Q: Which surface of the target does the binder cover? The target is the thioredoxin-like protein CXXS1 from flowering plants: MARVVKIDSAESWNFYVSQAKNQNCPIVAHFTALWCIPSVFMNSFFEELAFNYKDALFLIVDVDEVKEVASQLEVKAMPTFLFLKDGNAMDKLVGANPDEIKKRVDGFVQSSRVVHIA
The starting binder is a nanobody: QVQLVESGGGLVQAGGSLRLSCTASGRTISTYDMAWFRQAPGKERDRVSAILSRYGRTWYHDSVKGRFTISRDNAKNTVYLQMNSLKPEDTAVYYCAAQQDRYYSSRDDKIYWGQGTQVTVSS

This is the structural model for those sequences.
């Protein structure tokens, strides 16, 4: 079962961002490319993060398959990780550093944990 | 500047094993991220496995996980792909790739490619 969603279109990106916003769910998005060997490694690491941080939505975007999204968000280097809450990009991390990525994900998810209390 | 030569391909029956080698020259590969890709007839080149220089991590495509093992011998400037339990679906030209280990990459960063070695798995 995949815990990471691969984005295949701008429409799909908009759908998941909107759904996460409606559910008050933070998003971590990994921008990757086939010409970037380190980002190949990050896919596996990203899946591990998704298993460990189940209260966030993890998205993967191949910048050559979905050029509009990468362009609109000014993602030019790989890998890039975007941290979104309520449809807004809250943080951006460039580079294949697992320790820094994990630290940022943990901090982002913890700070985004709205206790879902009616 | 980095030249890569693959070897070890061939014809093997389903269930068999092969070990591919990728020997580098021009530069030592100890600071390079190394990967294997494959291209089956009529398909685009796809990722098989990678071994990263900086973090010591390996990656495997789901279709080969548990069957293939990537490894590196820096003293021989060589990367290996041990392929076990081969299936006809594994038939492809296998390419070795190398990229200088960097904090991040842009489209302009160079990937060095080998010429490929044919693997054919008969049923």
């Amino acid at each position: 079962m995949a815990r990471v969603v691969k984005i295949d279109s701008a429409e799909s990106w908009n759908f998941y961002v909107s759904q996460a916003k409606n559910q008050n769910c933070p998003i971590v998005a990994h921008f990757t490319a086939l010409w970037c060997i380190p980002s190949v490694f990050m896919n596996s690491f990203f899946e591990e993060l998704a298993f460990n941080y189940k209260d966030a939505l993890f998205l993967i975007v191949d910048v050559d398959e979905v050029k509009e999204v990468a362009s609109q968000l000014e993602v030019k280097a790989m890998p890039t990780f975007l941290f979104l809450k309520d449809g807004n990009a809250m943080d951006k991390l460039v580079g294949a550093n697992p320790d820094e990525i994990k630290k940022r994900v943990d901090g982002f998810v913890q700070s985004s944990r709205v206790v879902h209390i009616a | 500047q980095v030249q890569l030569v693959e070897s070890g391909g061939g014809l093997v029956q389903a269930g068999g094993s092969l070990r591919l080698s990728c020997t580098a020259s021009g530069r030592t590969i100890s600071t390079y991220d190394m990967a294997w890709f494959r291209q089956a007839p009529g398909k685009e080149r796809d990722r098989v496995s990678a071994i990263l220089s900086r973090y010591g991590r390996t990656w495997y495509h789901d279709s080969v996980k548990g069957r293939f093992t990537i490894s590196r011998d820096n003293a021989k400037n060589t990367v290996y792909l041990q392929m076990n339990s081969l299936k006809p679906e594994d038939t492809a030209v296998y390419y070795c790739a190398a990229q200088q280990d960097r904090y991040y990459s842009s489209r302009d960063d160079k990937i060095y490619w080998g010429q490929g070695t044919q693997v054919t798995v008969s049923s």

A: It covers a largely hydrophobic patch: the target's L34, W35 and C36 loop, the helix carrying I37, V40 and F41, and nearby stretches around M78 and A96, with the acidic D64 alongside. Numbering is sequential along each chain, with no antibody scheme. All structures and binding outcomes here are computed predictions, not measurements. Each mutant is compared with the template, the best design so far.

Q: What does L52→R + S105→R do to binding?

A: Nothing notable; predicted binding holds steady, and the template stays. In CDR2, R52 rests on target F41 as leucine does. In CDR3, S105 lies against target W35 and C36 and forms a backbone hydrogen bond with M78, while R105 has no lasting contact. Gains elsewhere, including binder A50 against target F41, may compensate.

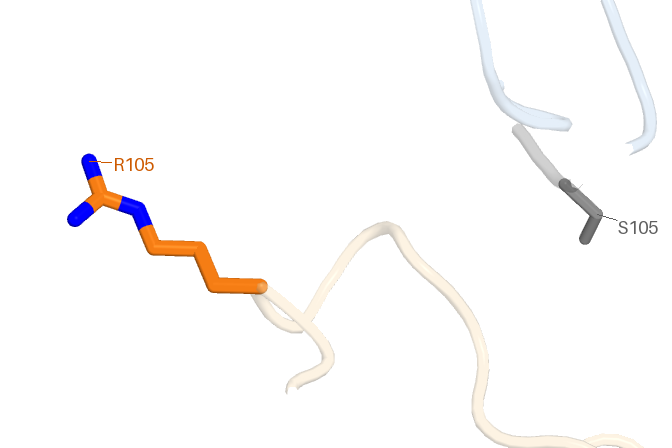
S105→R with the old binder overlaid on the new pose, old side chain gray and new orange; target residues, blue in these close-ups, are too distant to appear. Here and below, any dashes link polar atoms that lie close in one sampled model; the text follows the consensus of the predictions, so the two can differ.

Q: Can I make D33→T + A97→L without losing binding?

A: Yes, binding should hold steady, though the template is unchanged. The pose shifts: CDR1 position 33 moves from target I37 to P38, and in CDR3 the larger L97 settles against I37, which alanine only grazes. Other hydrophobic contacts are both made and broken, apparently an even trade.

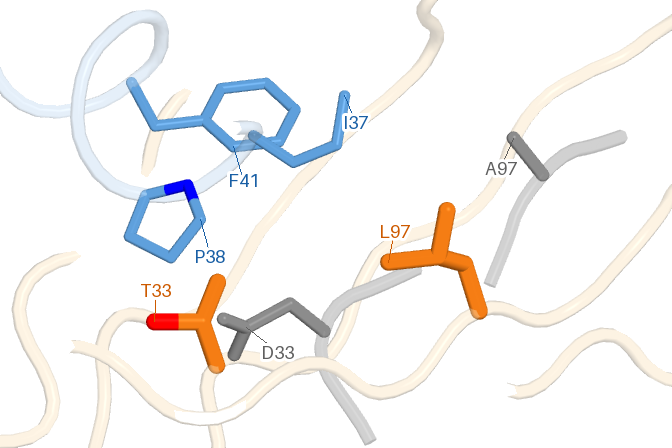
D33→T + A97→L with target I37, P38 and F41.

Q: Does Y103→E + S106→T improve recognition of the target?

A: Yes, predicted recognition improves, and this becomes the template. In CDR3, Y103 lies on target G95 and N97 with a backbone hydrogen bond to A96, whereas E103 only brushes G95 and A96. Position 106 skims target W35 and K76 either way. Meanwhile, target F41 exchanges binder L52 and R57 for A35, F37 and R47. That new seat for its ring may explain the gain, though neither swap is tested alone.

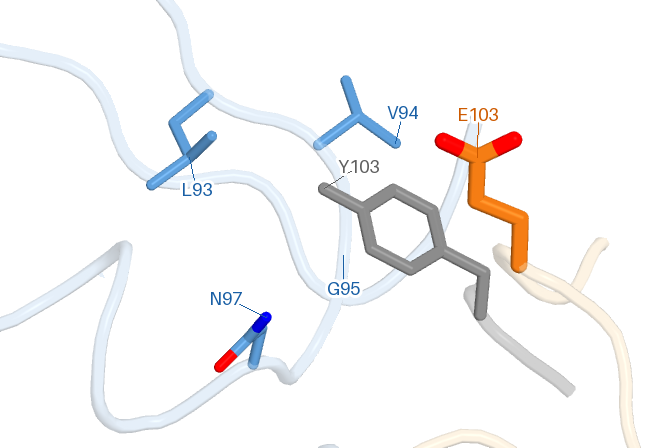
Y103→E with target L93, V94, G95 and N97.

Q: Is binding lower or higher after A50→L + L52→I?

A: Much lower, by prediction. In CDR2, A50 touches target F41, and L50 spreads across I37, V40 and F41. Position 52 moves from target P38 to F41. Binder Y55 and R57, however, lose their hold on target A96, N97 and P98. Extra bulk around F41 may lever CDR2 away from that stretch.

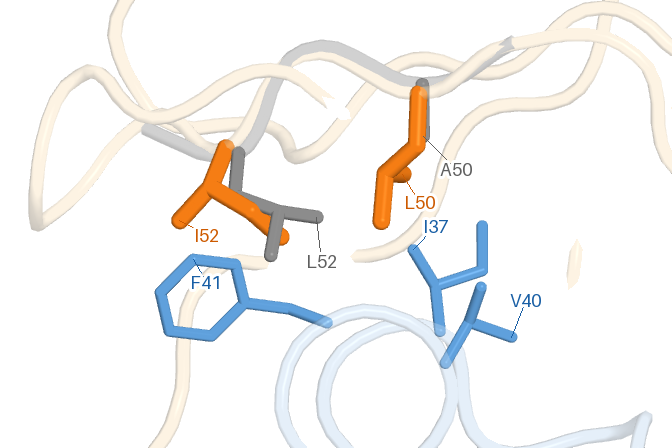
A50→L + L52→I with target I37, V40 and F41, the old binder overlaid on the new pose.

Q: Judge T28→S + I111→L: does binding drop?

A: Yes, it is predicted to drop. CDR1 position 28 stays off the target, and L111 in CDR3 covers target W35 and I37 just as isoleucine does. Binder T106 even gains target A77, so the contacts do not explain the loss.

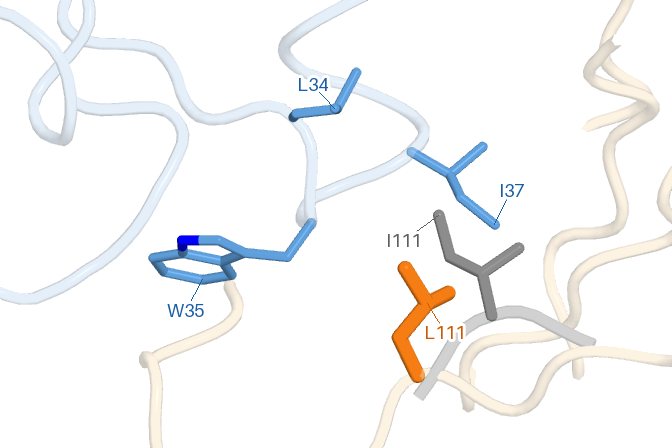
I111→L with target L34, W35 and I37.

Q: What does L52→F + R57→Q do to binding?

A: It weakens predicted binding. F52 keeps target P38 and adds F41. But R57, also in CDR2, leans on target P98 and forms a salt bridge with D99, and Q57 does neither. Binder Y55 also loses target A96. Loosening this edge plausibly costs more than the new aromatic contact returns.

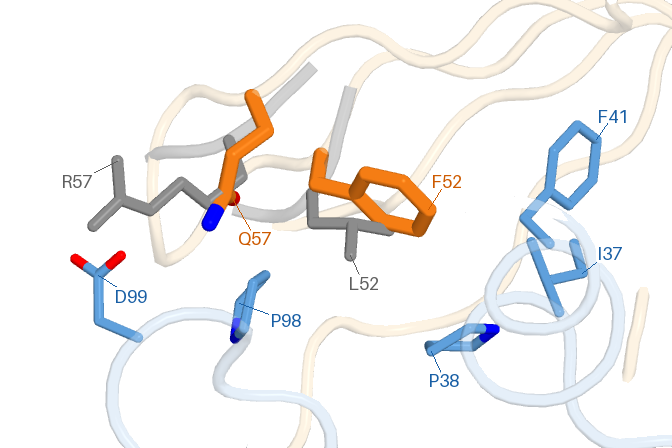
L52→F + R57→Q with target I37, P38, F41, P98 and D99.

Q: Can I make D33→R + R107→V without losing binding?

A: No, binding likely drops sharply, and the complex cannot be modelled with confidence. In the template, D33 only grazes target I37 and P38, while R107 in CDR3 lies against target W35 and pairs with D64. Valine has neither the reach nor the charge for that job, although a bulky arginine at 33 could also be responsible.

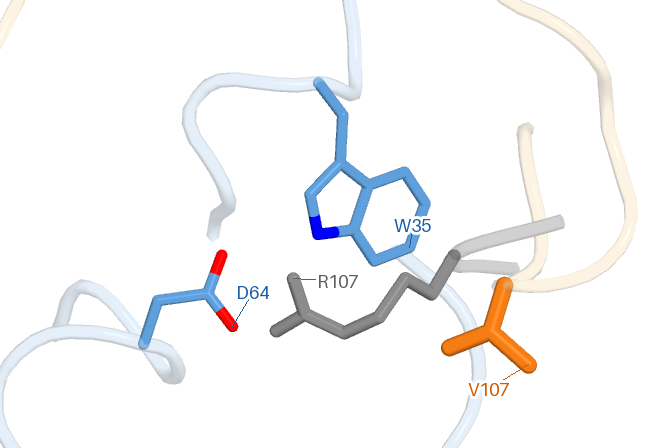
R107→V with target W35 and D64.

Q: Does Q99→R + D109→T improve recognition?

A: No, predicted recognition worsens greatly, again with no reliable placement of the binder. In the template's CDR3, Q99 hydrogen-bonds to the backbone of target W35 and I37 and rests against I37, while D109 hardly meets W35. A longer, charged arginine probably fits poorly where the amide sits, but the two swaps cannot be separated.

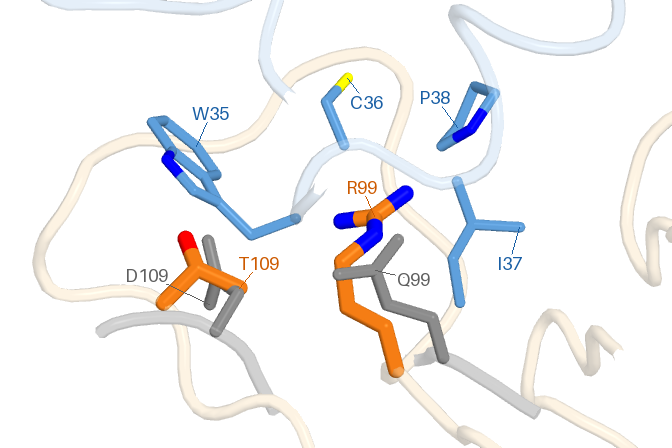
Q99→R + D109→T with target W35, C36, I37 and P38.

Q: Is binding lower or higher after Y104→G + S105→N?

A: Higher, by prediction, and this is the new template. Y104 lies on target A77 and V94, which glycine merely skims. N105 gives up target W35 but keeps C36 and the backbone bond to M78. Binder T106 picks up target A77, and binder R57 loses its salt bridge to D99. Glycine may let CDR3 settle more comfortably, though the contacts offer no clear explanation.

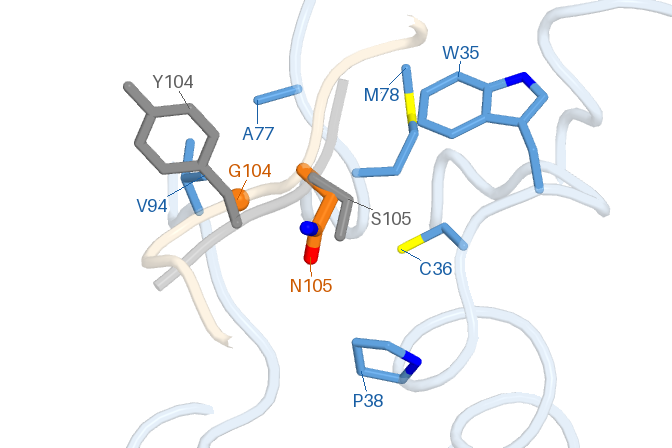
Y104→G + S105→N with target W35, C36, P38, A77, M78 and V94.

Q: Judge L52→V + I111→G: does binding drop?

A: Yes, the predicted drop is large. The shorter V52 no longer reaches target P38, and G111 has no side chain to cover target W35 and I37. Binder W59 also loses target M42. Both swaps strip away hydrophobic contact, so either or both could account for it.

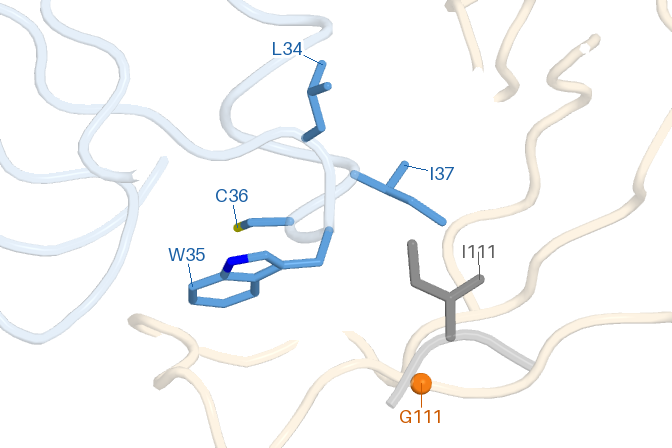
I111→G with target L34, W35, C36 and I37.

Q: What does R57→L + D101→S do to binding?

A: It greatly strengthens predicted binding, and the mutant becomes the template. L57 rests on target P98 as arginine does, and CDR3 position 101 is off the target before and after. With the salt bridge already gone, a compact hydrophobic side chain may suit the proline ring better than an unpaired charge. Removing aspartate could also help the loop, so the credit remains uncertain.

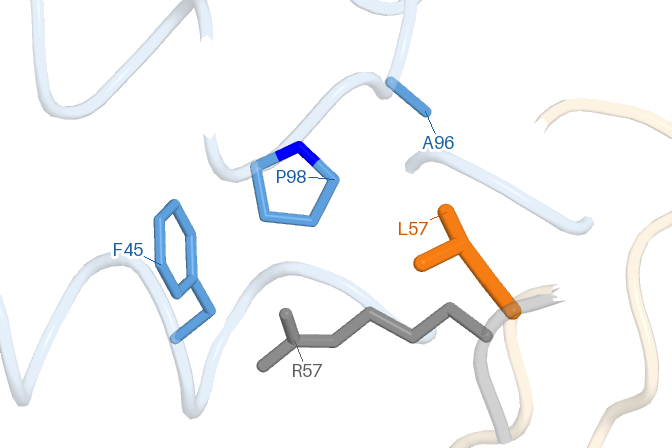
R57→L with target F45, A96 and P98.

Q: Can I make T28→S + G56→D without losing binding?

A: Yes, binding should hold steady, and the template stays. Neither position 28 in CDR1 nor 56 in CDR2 engages the target before or after, which probably explains why even an added charge is tolerated.

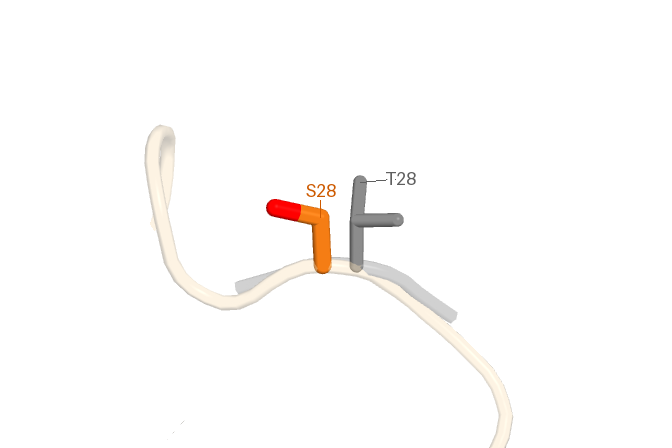
T28→S, with no target residue near enough to draw.

Q: Does T31→S + I111→L improve recognition?

A: No; predicted recognition is essentially unaffected. CDR1 position 31 makes no steady contact, L111 preserves the packing on target W35 and I37, and binder D33 gains I37. Leucine appears acceptable on this template, so the earlier drop with T28→S + I111→L may depend on the pairing or the background.

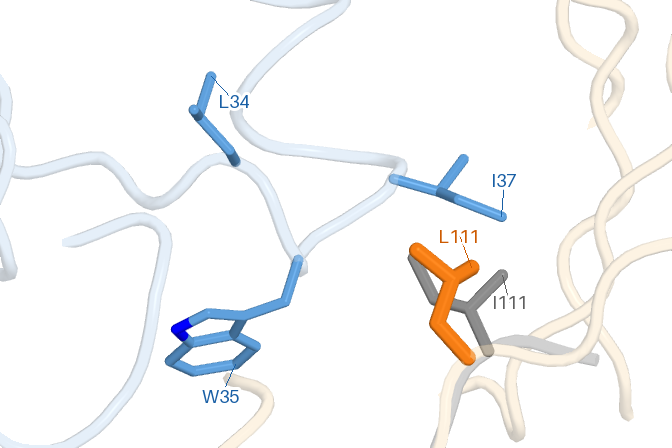
I111→L with target L34, W35 and I37.

Q: Is binding lower or higher after Q99→I + N105→I?

A: Far lower, by prediction. I99 still touches target I37 but cannot make glutamine's hydrogen bonds. I105 keeps target C36 and the M78 backbone bond, adding W35 and P38. Binder W59 trades target M42, F45 and P98 for S44. The added hydrophobic contact seems a poor substitute for the polar anchor and the tryptophan's former seat.

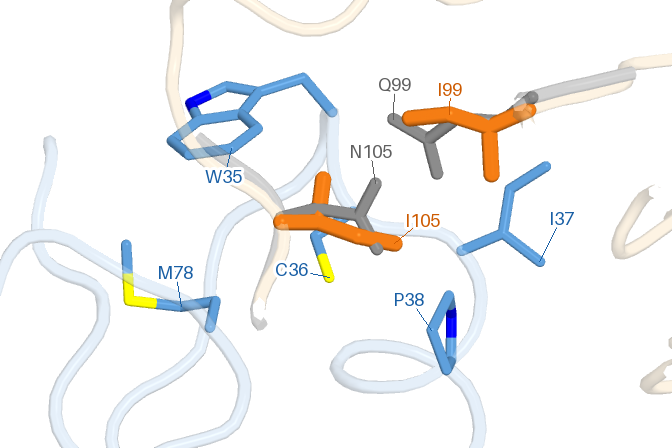
Q99→I + N105→I with target W35, C36, I37, P38 and M78.

Q: Judge M34→V + Q100→I: does binding drop?

A: No, it is predicted to hold steady, and the template stays. Binder positions 34 in CDR1 and 100 in CDR3 have no lasting target contact in either form. Binder W59 slips off target P98 at no evident cost.

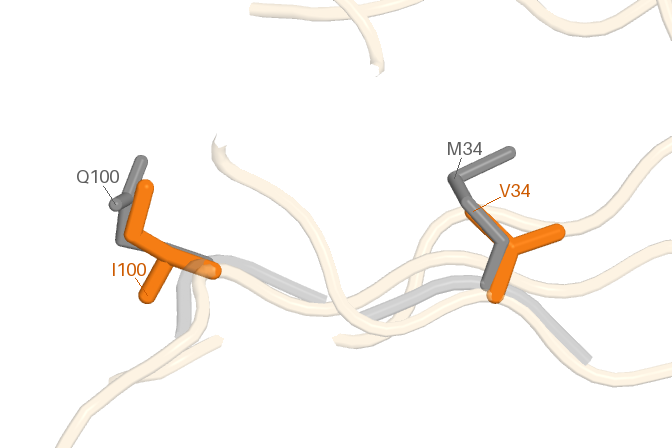
M34→V + Q100→I, with no target residue near enough to draw.

Q: Which design comes out best overall?

A: The one carrying R57→L + D101→S + Y103→E + Y104→G + S105→N + S106→T. It is predicted to bind far better than the start, with a confidently modelled interface. Its sequence is: QVQLVESGGGLVQAGGSLRLSCTASGRTISTYDMAWFRQAPGKERDRVSAILSRYGLTWYHDSVKGRFTISRDNAKNTVYLQMNSLKPEDTAVYYCAAQQSREGNTRDDKIYWGQGTQVTVSS

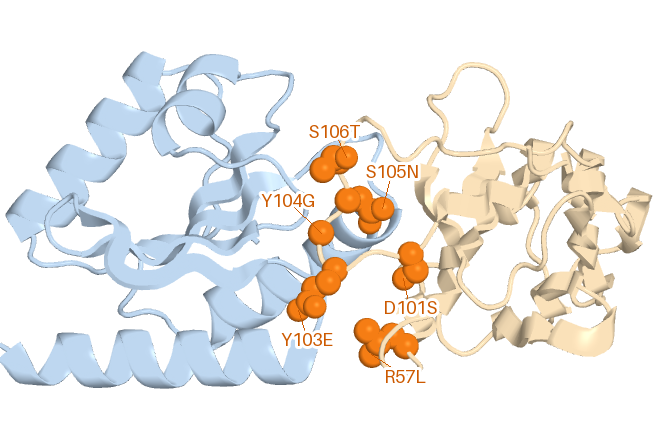
The final complex, target pale blue and binder pale orange, with side chains that differ from the start as orange spheres.

Q: What does this target want from a binder?

A: The predictions favor a hydrophobic cradle for target F41, built from binder A35, F37, R47, A50 and W59, with W59 also reaching target M42 and F45. Beside it, they favor leucine at binder 52 against target P38, tyrosine at 55 against A96 and N97, and leucine at 57 against P98.

In CDR3, they favor glutamine at 99 for hydrogen bonds to the target's W35 and I37 backbone, arginine at 107 for W35 and D64, and isoleucine, or possibly leucine, at 111 over W35 and I37. Binder N105 pairs backbone to backbone with target M78 and T106 rests on A77, while the tyrosines at 103 and 104 appear dispensable.

Since swaps come in pairs, the cautions are inferences: avoid crowding target F41 from binder position 50, replacing Q99 or R107, or removing the side chain at 111. More contact alone does not reliably improve predicted binding.